Designing a minibinder against a polyketide cyclase

Polyketide cyclase target: MAKQHMEVDTFQETRDQERIIAEGLWAIRPQDRAWDSITYVRNETGGVSSSIAKIYRGGEMKRAGAADEVHFAADKLREVMYQPGKGAWLSMTLTVAPAGDGWETTYNYTKKPVWELGEPSANAYAQELYVFPRDGEHIPDWFKEELKDATWQPPKD

Starting binder: MKRRRVIVKVELDPDERAAVIERDGRIYLRIENDEGATWLVDLEKITGSRPAKILEVEIIEED

This is the structural model for those sequences.
């Protein structure tokens, strides 16, 4: 009962938050021109996130900002999608297109995020494991290497 | 029991703007540049406790 209920609630909550992101991307679409797609790119580790929307049109890309509600929905997704022992995703994308009636997502749990907007310190990775713990077998080697350089300590008591 | 204060320092590029925002009882530092790229720093996740109030926000320009 609890397991089945939790799985259904998690799926619905994931789709609800993804919908908020998708609607936010739709809201920033070019109004007076055709466009190909808009992709939200987000990296998050510990308490630090970076996000950008990318509007694709005619083989070109233009960066844009999404409303704060999009960023908060993405933050909520990490909590909803957290898998005890296995962690939360470290990066995601969500793409909308004018021809589709939905959206496409990717979630990265294991590869080091590509921080095109600037990398956080190694302390962010230590904070990540405090907030979203992982069993050792689910902590990738690059992640373990970052932890060696971290100086952050969890709050006492 | 002693009072604790948290000081958050960030370095802003010339095209970046910082704000402190509250959402659902959490306090964030938001940094946004002219292209709309947005950093959010969740102060509760960094400190392990929810700050009770904001005491001061100051922008300092340096040589």
């Amino acid at each position: 009962m609890a397991k089945q209920h939790m799985e259904v609630d998690t799926f619905q909550e994931t789709r609800d938050q993804e919908r908020i992101i998708a609607e936010g991307l739709w809201a920033i679409r070019p109004q007076d021109r055709a466009w190909d797609s808009i992709t939200y790119v987000r990296n998050e580790t510990g308490g630090v996130s970076s996000s950008i929307a990318k509007i694709y049109r005619g083989g070109e890309m233009k960066r844009a900002g999404a409303a704060d509600e999009v960023h908060f929905a993405a933050d909520k997704l990490r909590e909803v999608m957290y898998q005890p022992g296995k962690g939360a995703w470290l990066s995601m994308t969500l793409t909308v297109a004018p021809a589709g009636d939905g959206w496409e997502t990717t979630y990265n749990y294991t590869k080091k995020p590509v921080w095109e907007l600037g990398e956080p310190s190694a302390n962010a990775y230590a904070q990540e494991l405090y907030v979203f713990p992982r069993d050792g077998e689910h902590i990738p080697d690059w992640f373990k290497e970052e932890l060696k350089d971290a100086t952050w300590q969890p709050p006492k008591d | 029991m002693k009072r604790r204060r948290v000081i958050v320092k960030v370095e802003l590029d010339p095209d970046e703007r910082a704000a402190v925002i509250e959402r659902d009882g959490r306090i964030y530092l938001r940094i946004e540049n002219d292209e709309g790229a947005t950093w959010l720093v969740d102060l509760e996740k960094i400190t392990g406790s929810r700050p009770a109030k904001i005491l001061e926000v100051e922008i300092i320009e340096e040589d």

All structures and binding effects described here were predicted by computation, and none was measured.

Trial 1. With the replacements T47D and S49Q, predicted binding rose. Both binder loop residues had made little or no target contact. Asp47 now hydrogen-bonded through its backbone to target Gln127, while the longer Gln49 lay against target Asn123, Ala124 and Gln127 and hydrogen-bonded to Gln127 and the Gly46 backbone. Engaging this idle loop probably helped, and the pair was carried into the template, the best design so far.

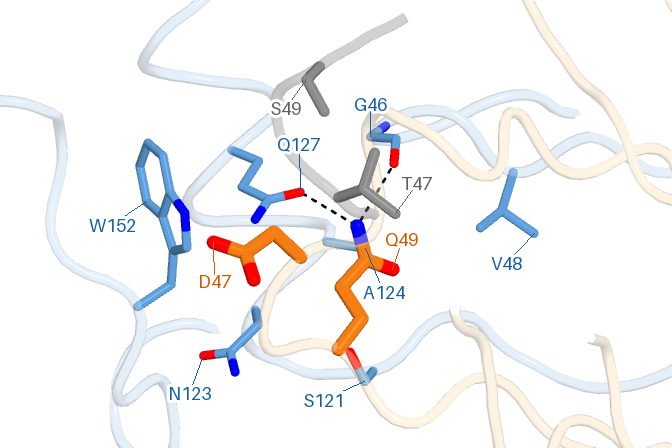
T47D and S49Q near target Gly46, Asn123 and Gln127, with the old binder laid onto the new pose (old side chains gray, new ones orange, target residues blue). Dashes in these pictures mark polar contacts in a single prediction; the description keeps to bonds found in a majority of the models.

Trial 2. After W39L and K45L, the complex was expected to form about as readily. The smaller binder Leu39 kept tryptophan's contact with target Leu117 but gave up Val48, and binder position 45 traded target Gly47 for Gln127. Gains and losses may have cancelled, and the template stayed unchanged.

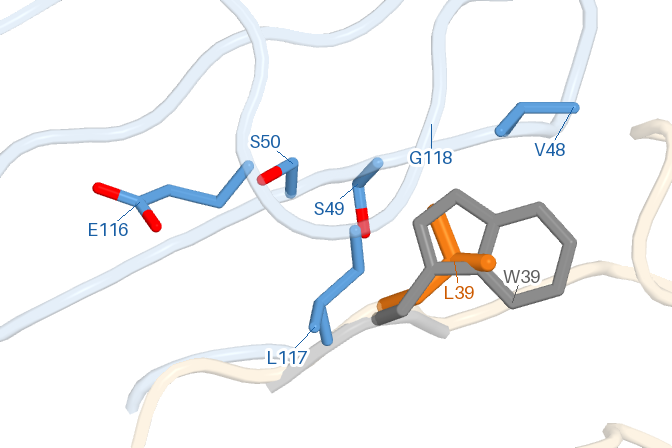
W39L beside target Val48, Ser50 and Leu117.

Trial 3. As a result of E35L and L40V, much predicted affinity was lost. Binder Leu35 still touched target Arg63 but could not form glutamate's salt bridge. The shorter binder Val40 kept its backbone pairing with target Ser49 but no longer reached Phe72. Either loss could have been responsible, and both replacements were discarded.

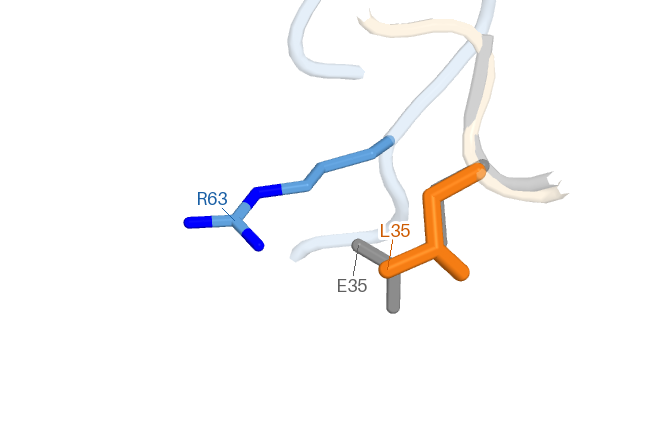
E35L beside target Arg63.

Trial 4. The computed effect of L40N and D47E on binding was strongly unfavorable. Binder Asn40 held the backbone bonds to target Ser49 but lost leucine's contact with Phe72. Binder Glu47 kept the backbone bond to target Gln127 and added one to Trp152. Suspicion therefore fell on position 40, where a small polar side chain seemed a poor partner for an aromatic surface. The template was retained.

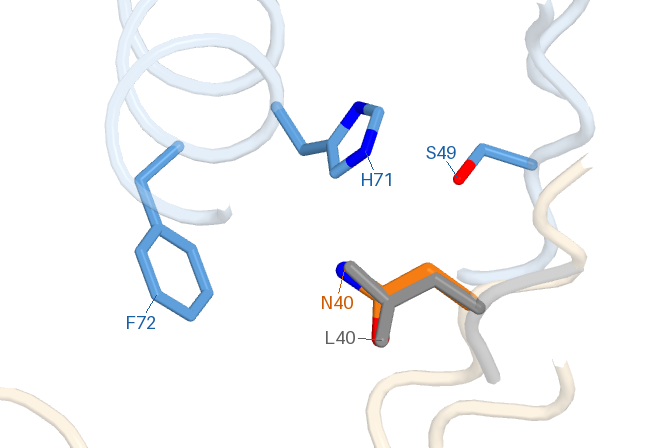
L40N near target Ser49, His71 and Phe72.

Trial 5. Per the model, R23M with E35K greatly impaired recognition of the target. Binder Met23 rested on target Phe72 as arginine had. Binder Lys35, however, replaced the salt bridge to target Arg63 with a pairing of positive side chains. As in trial 3, the missing acid was a likely cause, and neither replacement was kept.

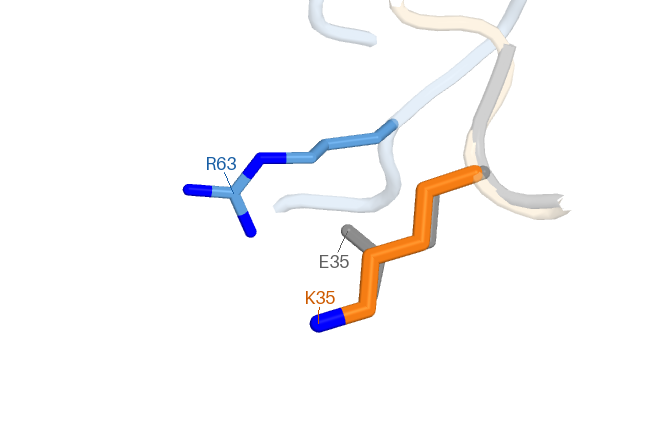
E35K beside target Arg63.

Trial 6. Summed up briefly, the prediction for E16N and N33R was far worse. Both binder positions had only grazed target Leu117. Asn16 made no lasting contact, whereas Arg33 lay against Leu117 and hydrogen-bonded to its backbone. Elsewhere, binder Leu40, Asp47 and Gly48 lost backbone bonds to target Ser49, Gln127 and Asn123, respectively. The local gain may have disturbed the wider fit, and the pair was dropped.

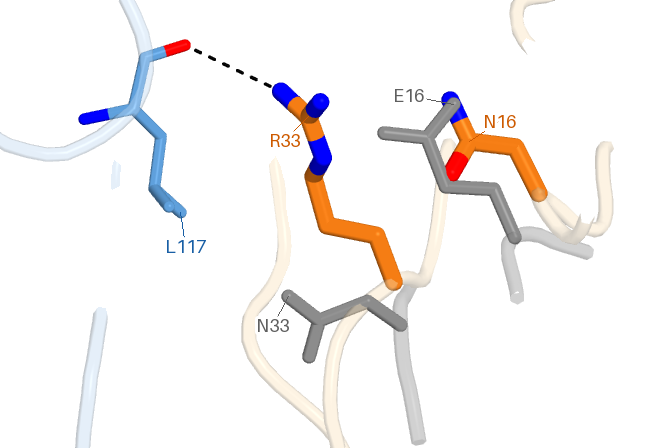
E16N and N33R, shown with target Leu117.

Trial 7. Given R50F and A52S, modelled binding rose. Binder loop residue Ala52 had only brushed target Gly118, but Ser52 bonded to the backbone of target Glu119 through both its own backbone and its hydroxyl. Binder Phe50, like the arginine before it, scarcely met target Ser121, and binder Leu40 shifted from target Phe72 to His71. The serine offered the clearer explanation, although it was not tested alone. Both replacements entered the template.

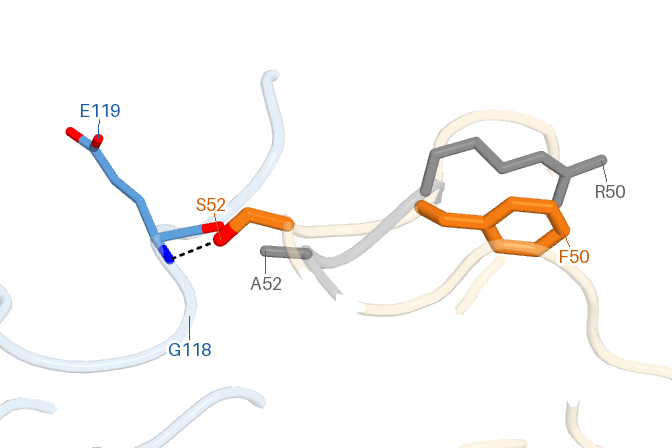
R50F and A52S, shown with target Gly118 and Glu119.

Trial 8. With T38A and K45R, the complex was predicted to form far less readily. Binder Ala38 preserved the strand pairing with target Ser51 but lacked threonine's reach to His71. Binder Arg45 lost the backbone bond that Lys45 had made to target Gln127, and neighboring Asp47 and Gln49 lost bonds too. Both the strand and the loop appeared to have loosened, so the template stood.

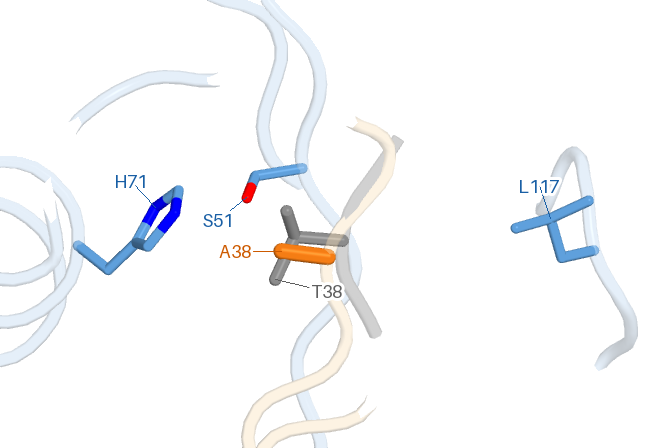
T38A near target Ser51, His71 and Leu117.

Trial 9. R30M, E35R and Q49M together cost a great deal of predicted affinity. Binder Met30 gave up the salt bridge to target Asp68, and binder Arg35 set a like charge beside target Arg63. Binder Met49 lay against target Asn123, Ala124 and Gln127 but made none of glutamine's hydrogen bonds. With three polar anchors removed at once, the blame could not be divided, and none of the replacements was kept.

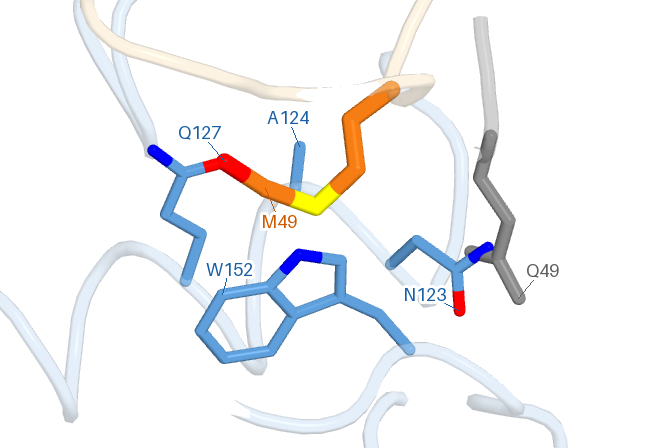
Q49M near target Asn123, Ala124 and Gln127, with the old binder laid onto the new pose.

Trial 10. For R23H, W39L and L40I, the computed effect on binding was favorable. Binder His23 stayed on target Phe72 but lost arginine's salt bridge to Glu69. Binder Leu39 kept only target Leu117 and Gly118 among tryptophan's partners, and binder Ile40 matched leucine's contacts with target Ser49 and His71. These mostly reduced contacts did not explain the gain, but they suggested that tryptophan's bulk was dispensable. All three joined the template.

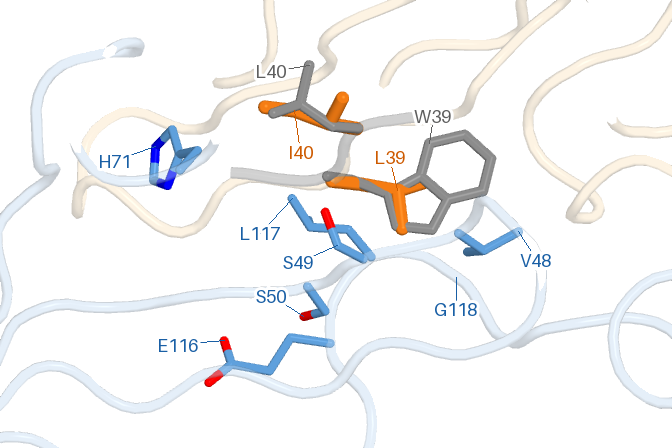
W39L and L40I near target Ser49, His71, Leu117 and Gly118.

Trial 11. According to the model, D13E, R17E and P51K impaired recognition. Binder positions 13 and 17 had no stable target contact before or after. Binder Pro51 had rested on target Val48, whereas Lys51 lay along Pro120 and Ser121 and formed a salt bridge with Glu119. Meanwhile, binder Leu39 lost target Gly118, and binder Gln49 lost its packing on target Ser121 and its bond to the Asn123 backbone. The template was retained.

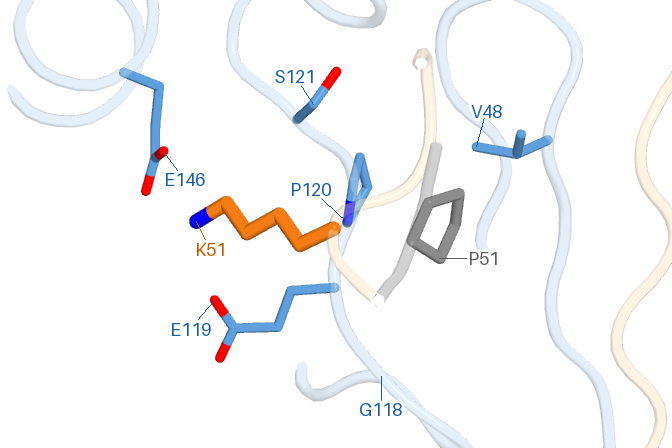
P51K near target Val48, Glu119, Pro120 and Ser121.

Trial 12. In a word, the predicted outcome of I7E and P51K was worse. Binder position 7 stayed clear of the target. Binder Lys51 again left target Val48, this time forming salt bridges to both Glu119 and Glu146, yet the same Leu39 and Gln49 contacts disappeared. Added charge pairs did not appear to compensate, and the design was set aside.

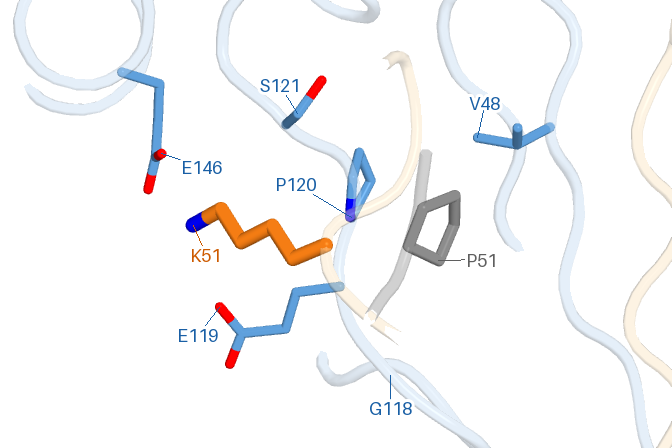
P51K shown with target Val48, Glu119 and Glu146.

Trial 13. Predicted binding, given N33D and P51K, dropped. Binder Asp33 only skimmed target Leu117, as asparagine had. Binder Lys51 once more exchanged target Val48 for a salt bridge to Glu119, with the same losses at binder Leu39 and Gln49. The template did not change.

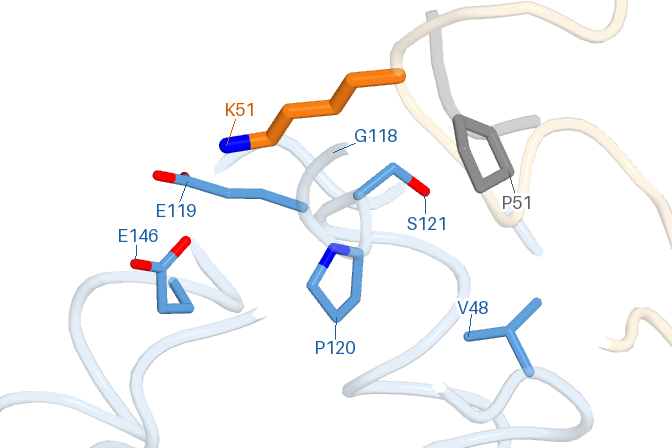
P51K beside target Glu119, Pro120 and Ser121.

Trial 14. After P51K and V57A, the complex was expected to form less readily, and the pair was discarded. Binder position 57 had no lasting target contact in either form, and Lys51 repeated its earlier gains and losses. P51K had now fared worse with four different sets of companions, none of which engaged the target appreciably. This pointed to the lysine, perhaps because proline's rigid ring had held the binder loop in a useful shape.

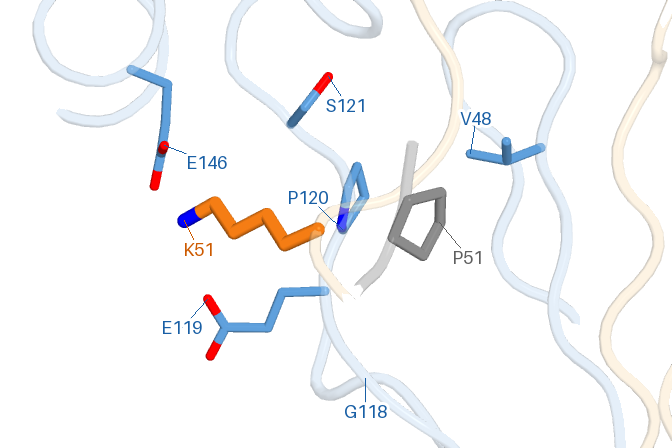
P51K near target Val48, Gly118 and Glu119.

Trial 15. With A19V and E56S, computed affinity was essentially neither gained nor lost. Both positions lay on binder strands and made no stable target contact before or after, which was consistent with their having little effect. The template was kept.

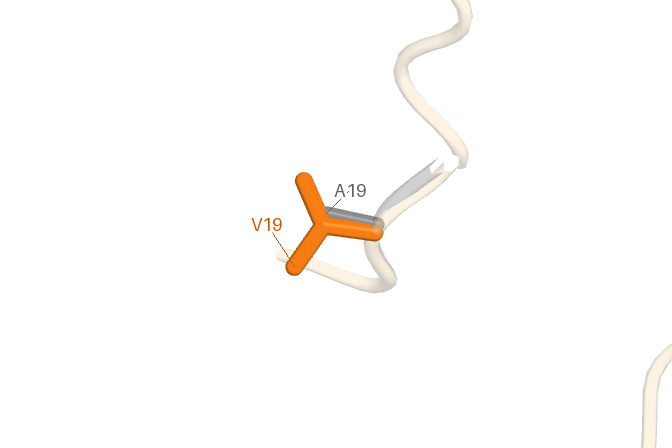
A19V, with no target residue close enough to be drawn.

Trial 16. The modelled effect of I40H and K45N on binding was unfavorable. Binder His40 kept isoleucine's contacts with target Ser49 and His71 and added a hydrogen bond to Asp68, while binder Asn45 lost the backbone bond to target Gln127. Binder Leu39 and Gln49 also lost contacts. Either the loosened loop or a polar ring in place of a hydrophobic side chain could have outweighed the new bond. Neither replacement was adopted.

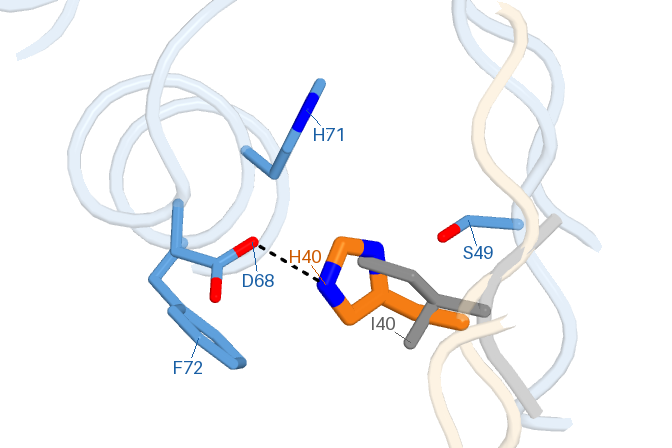
I40H near target Ser49, Asp68, His71 and Phe72.

Trial 17. Per the model, I46P and D47N left recognition about intact. Binder Pro46 gave up isoleucine's packing on target Gly47 and Val48 but gained a backbone bond to Trp152. Binder Asn47 kept the backbone bond to target Asn123, added a hydrogen bond to Gln127, and lay against all three of Asn123, Gln127 and Trp152. The exchange seemed roughly even, and the template remained.

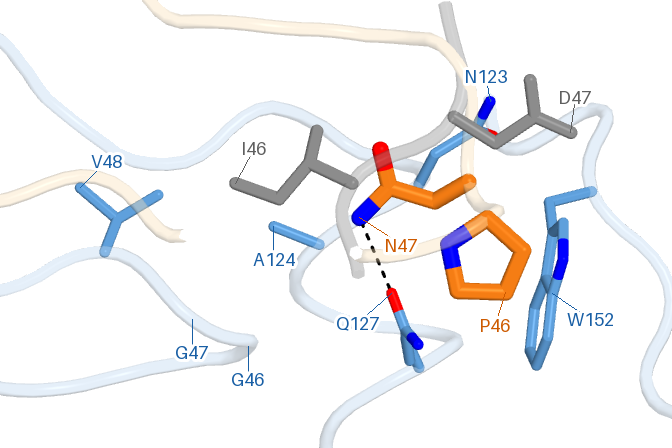
I46P and D47N near target Val48, Asn123, Gln127 and Trp152.

The best design overall came from trial 10 and carried R23H, W39L, L40I, T47D, S49Q, R50F and A52S. It was predicted to bind far better than the starting design, and its interface was modelled with confidence.

Final binder: MKRRRVIVKVELDPDERAAVIEHDGRIYLRIENDEGATLIVDLEKIDGQFPSKILEVEIIEED

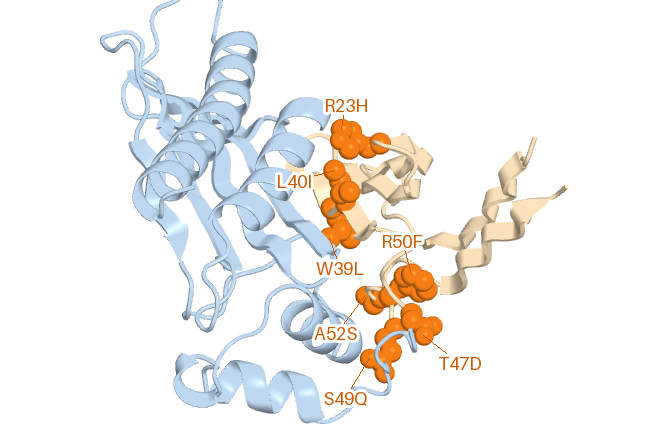
The whole final complex, with the target pale blue, the binder pale orange and the side chains that differ from the start as orange spheres.

The predictions favored a binder strand whose Thr38, Ile40 and Asp42 paired through their backbones with target Ser51, Ser49 and Gly47. Beside it, binder Thr38 and a sizeable aliphatic residue at 40, leucine or isoleucine, met target His71, while binder Ile21, His23 and Tyr28 covered target Phe72. Leucine at binder position 39 sufficed for target Leu117. Complementary charges were also favored, with binder Glu35 facing target Arg63 and binder Arg30 facing target Asp68. In the following binder loop, the better designs had Asp47 and the hydrogen-bonding Gln49 near target Asn123, Pro51 against target Val48, and a small polar serine at 52.

Since every trial combined replacements, these preferences remained inferences. The predictions most consistently disfavored removing the acid at binder position 35 or exchanging Pro51 for lysine. Designs with valine, asparagine or histidine at 40, alanine at 38, arginine at 33, or methionine at 30 and 49 also fared worse. An added hydrogen bond or salt bridge did not reliably improve predicted binding when established contacts were lost alongside it.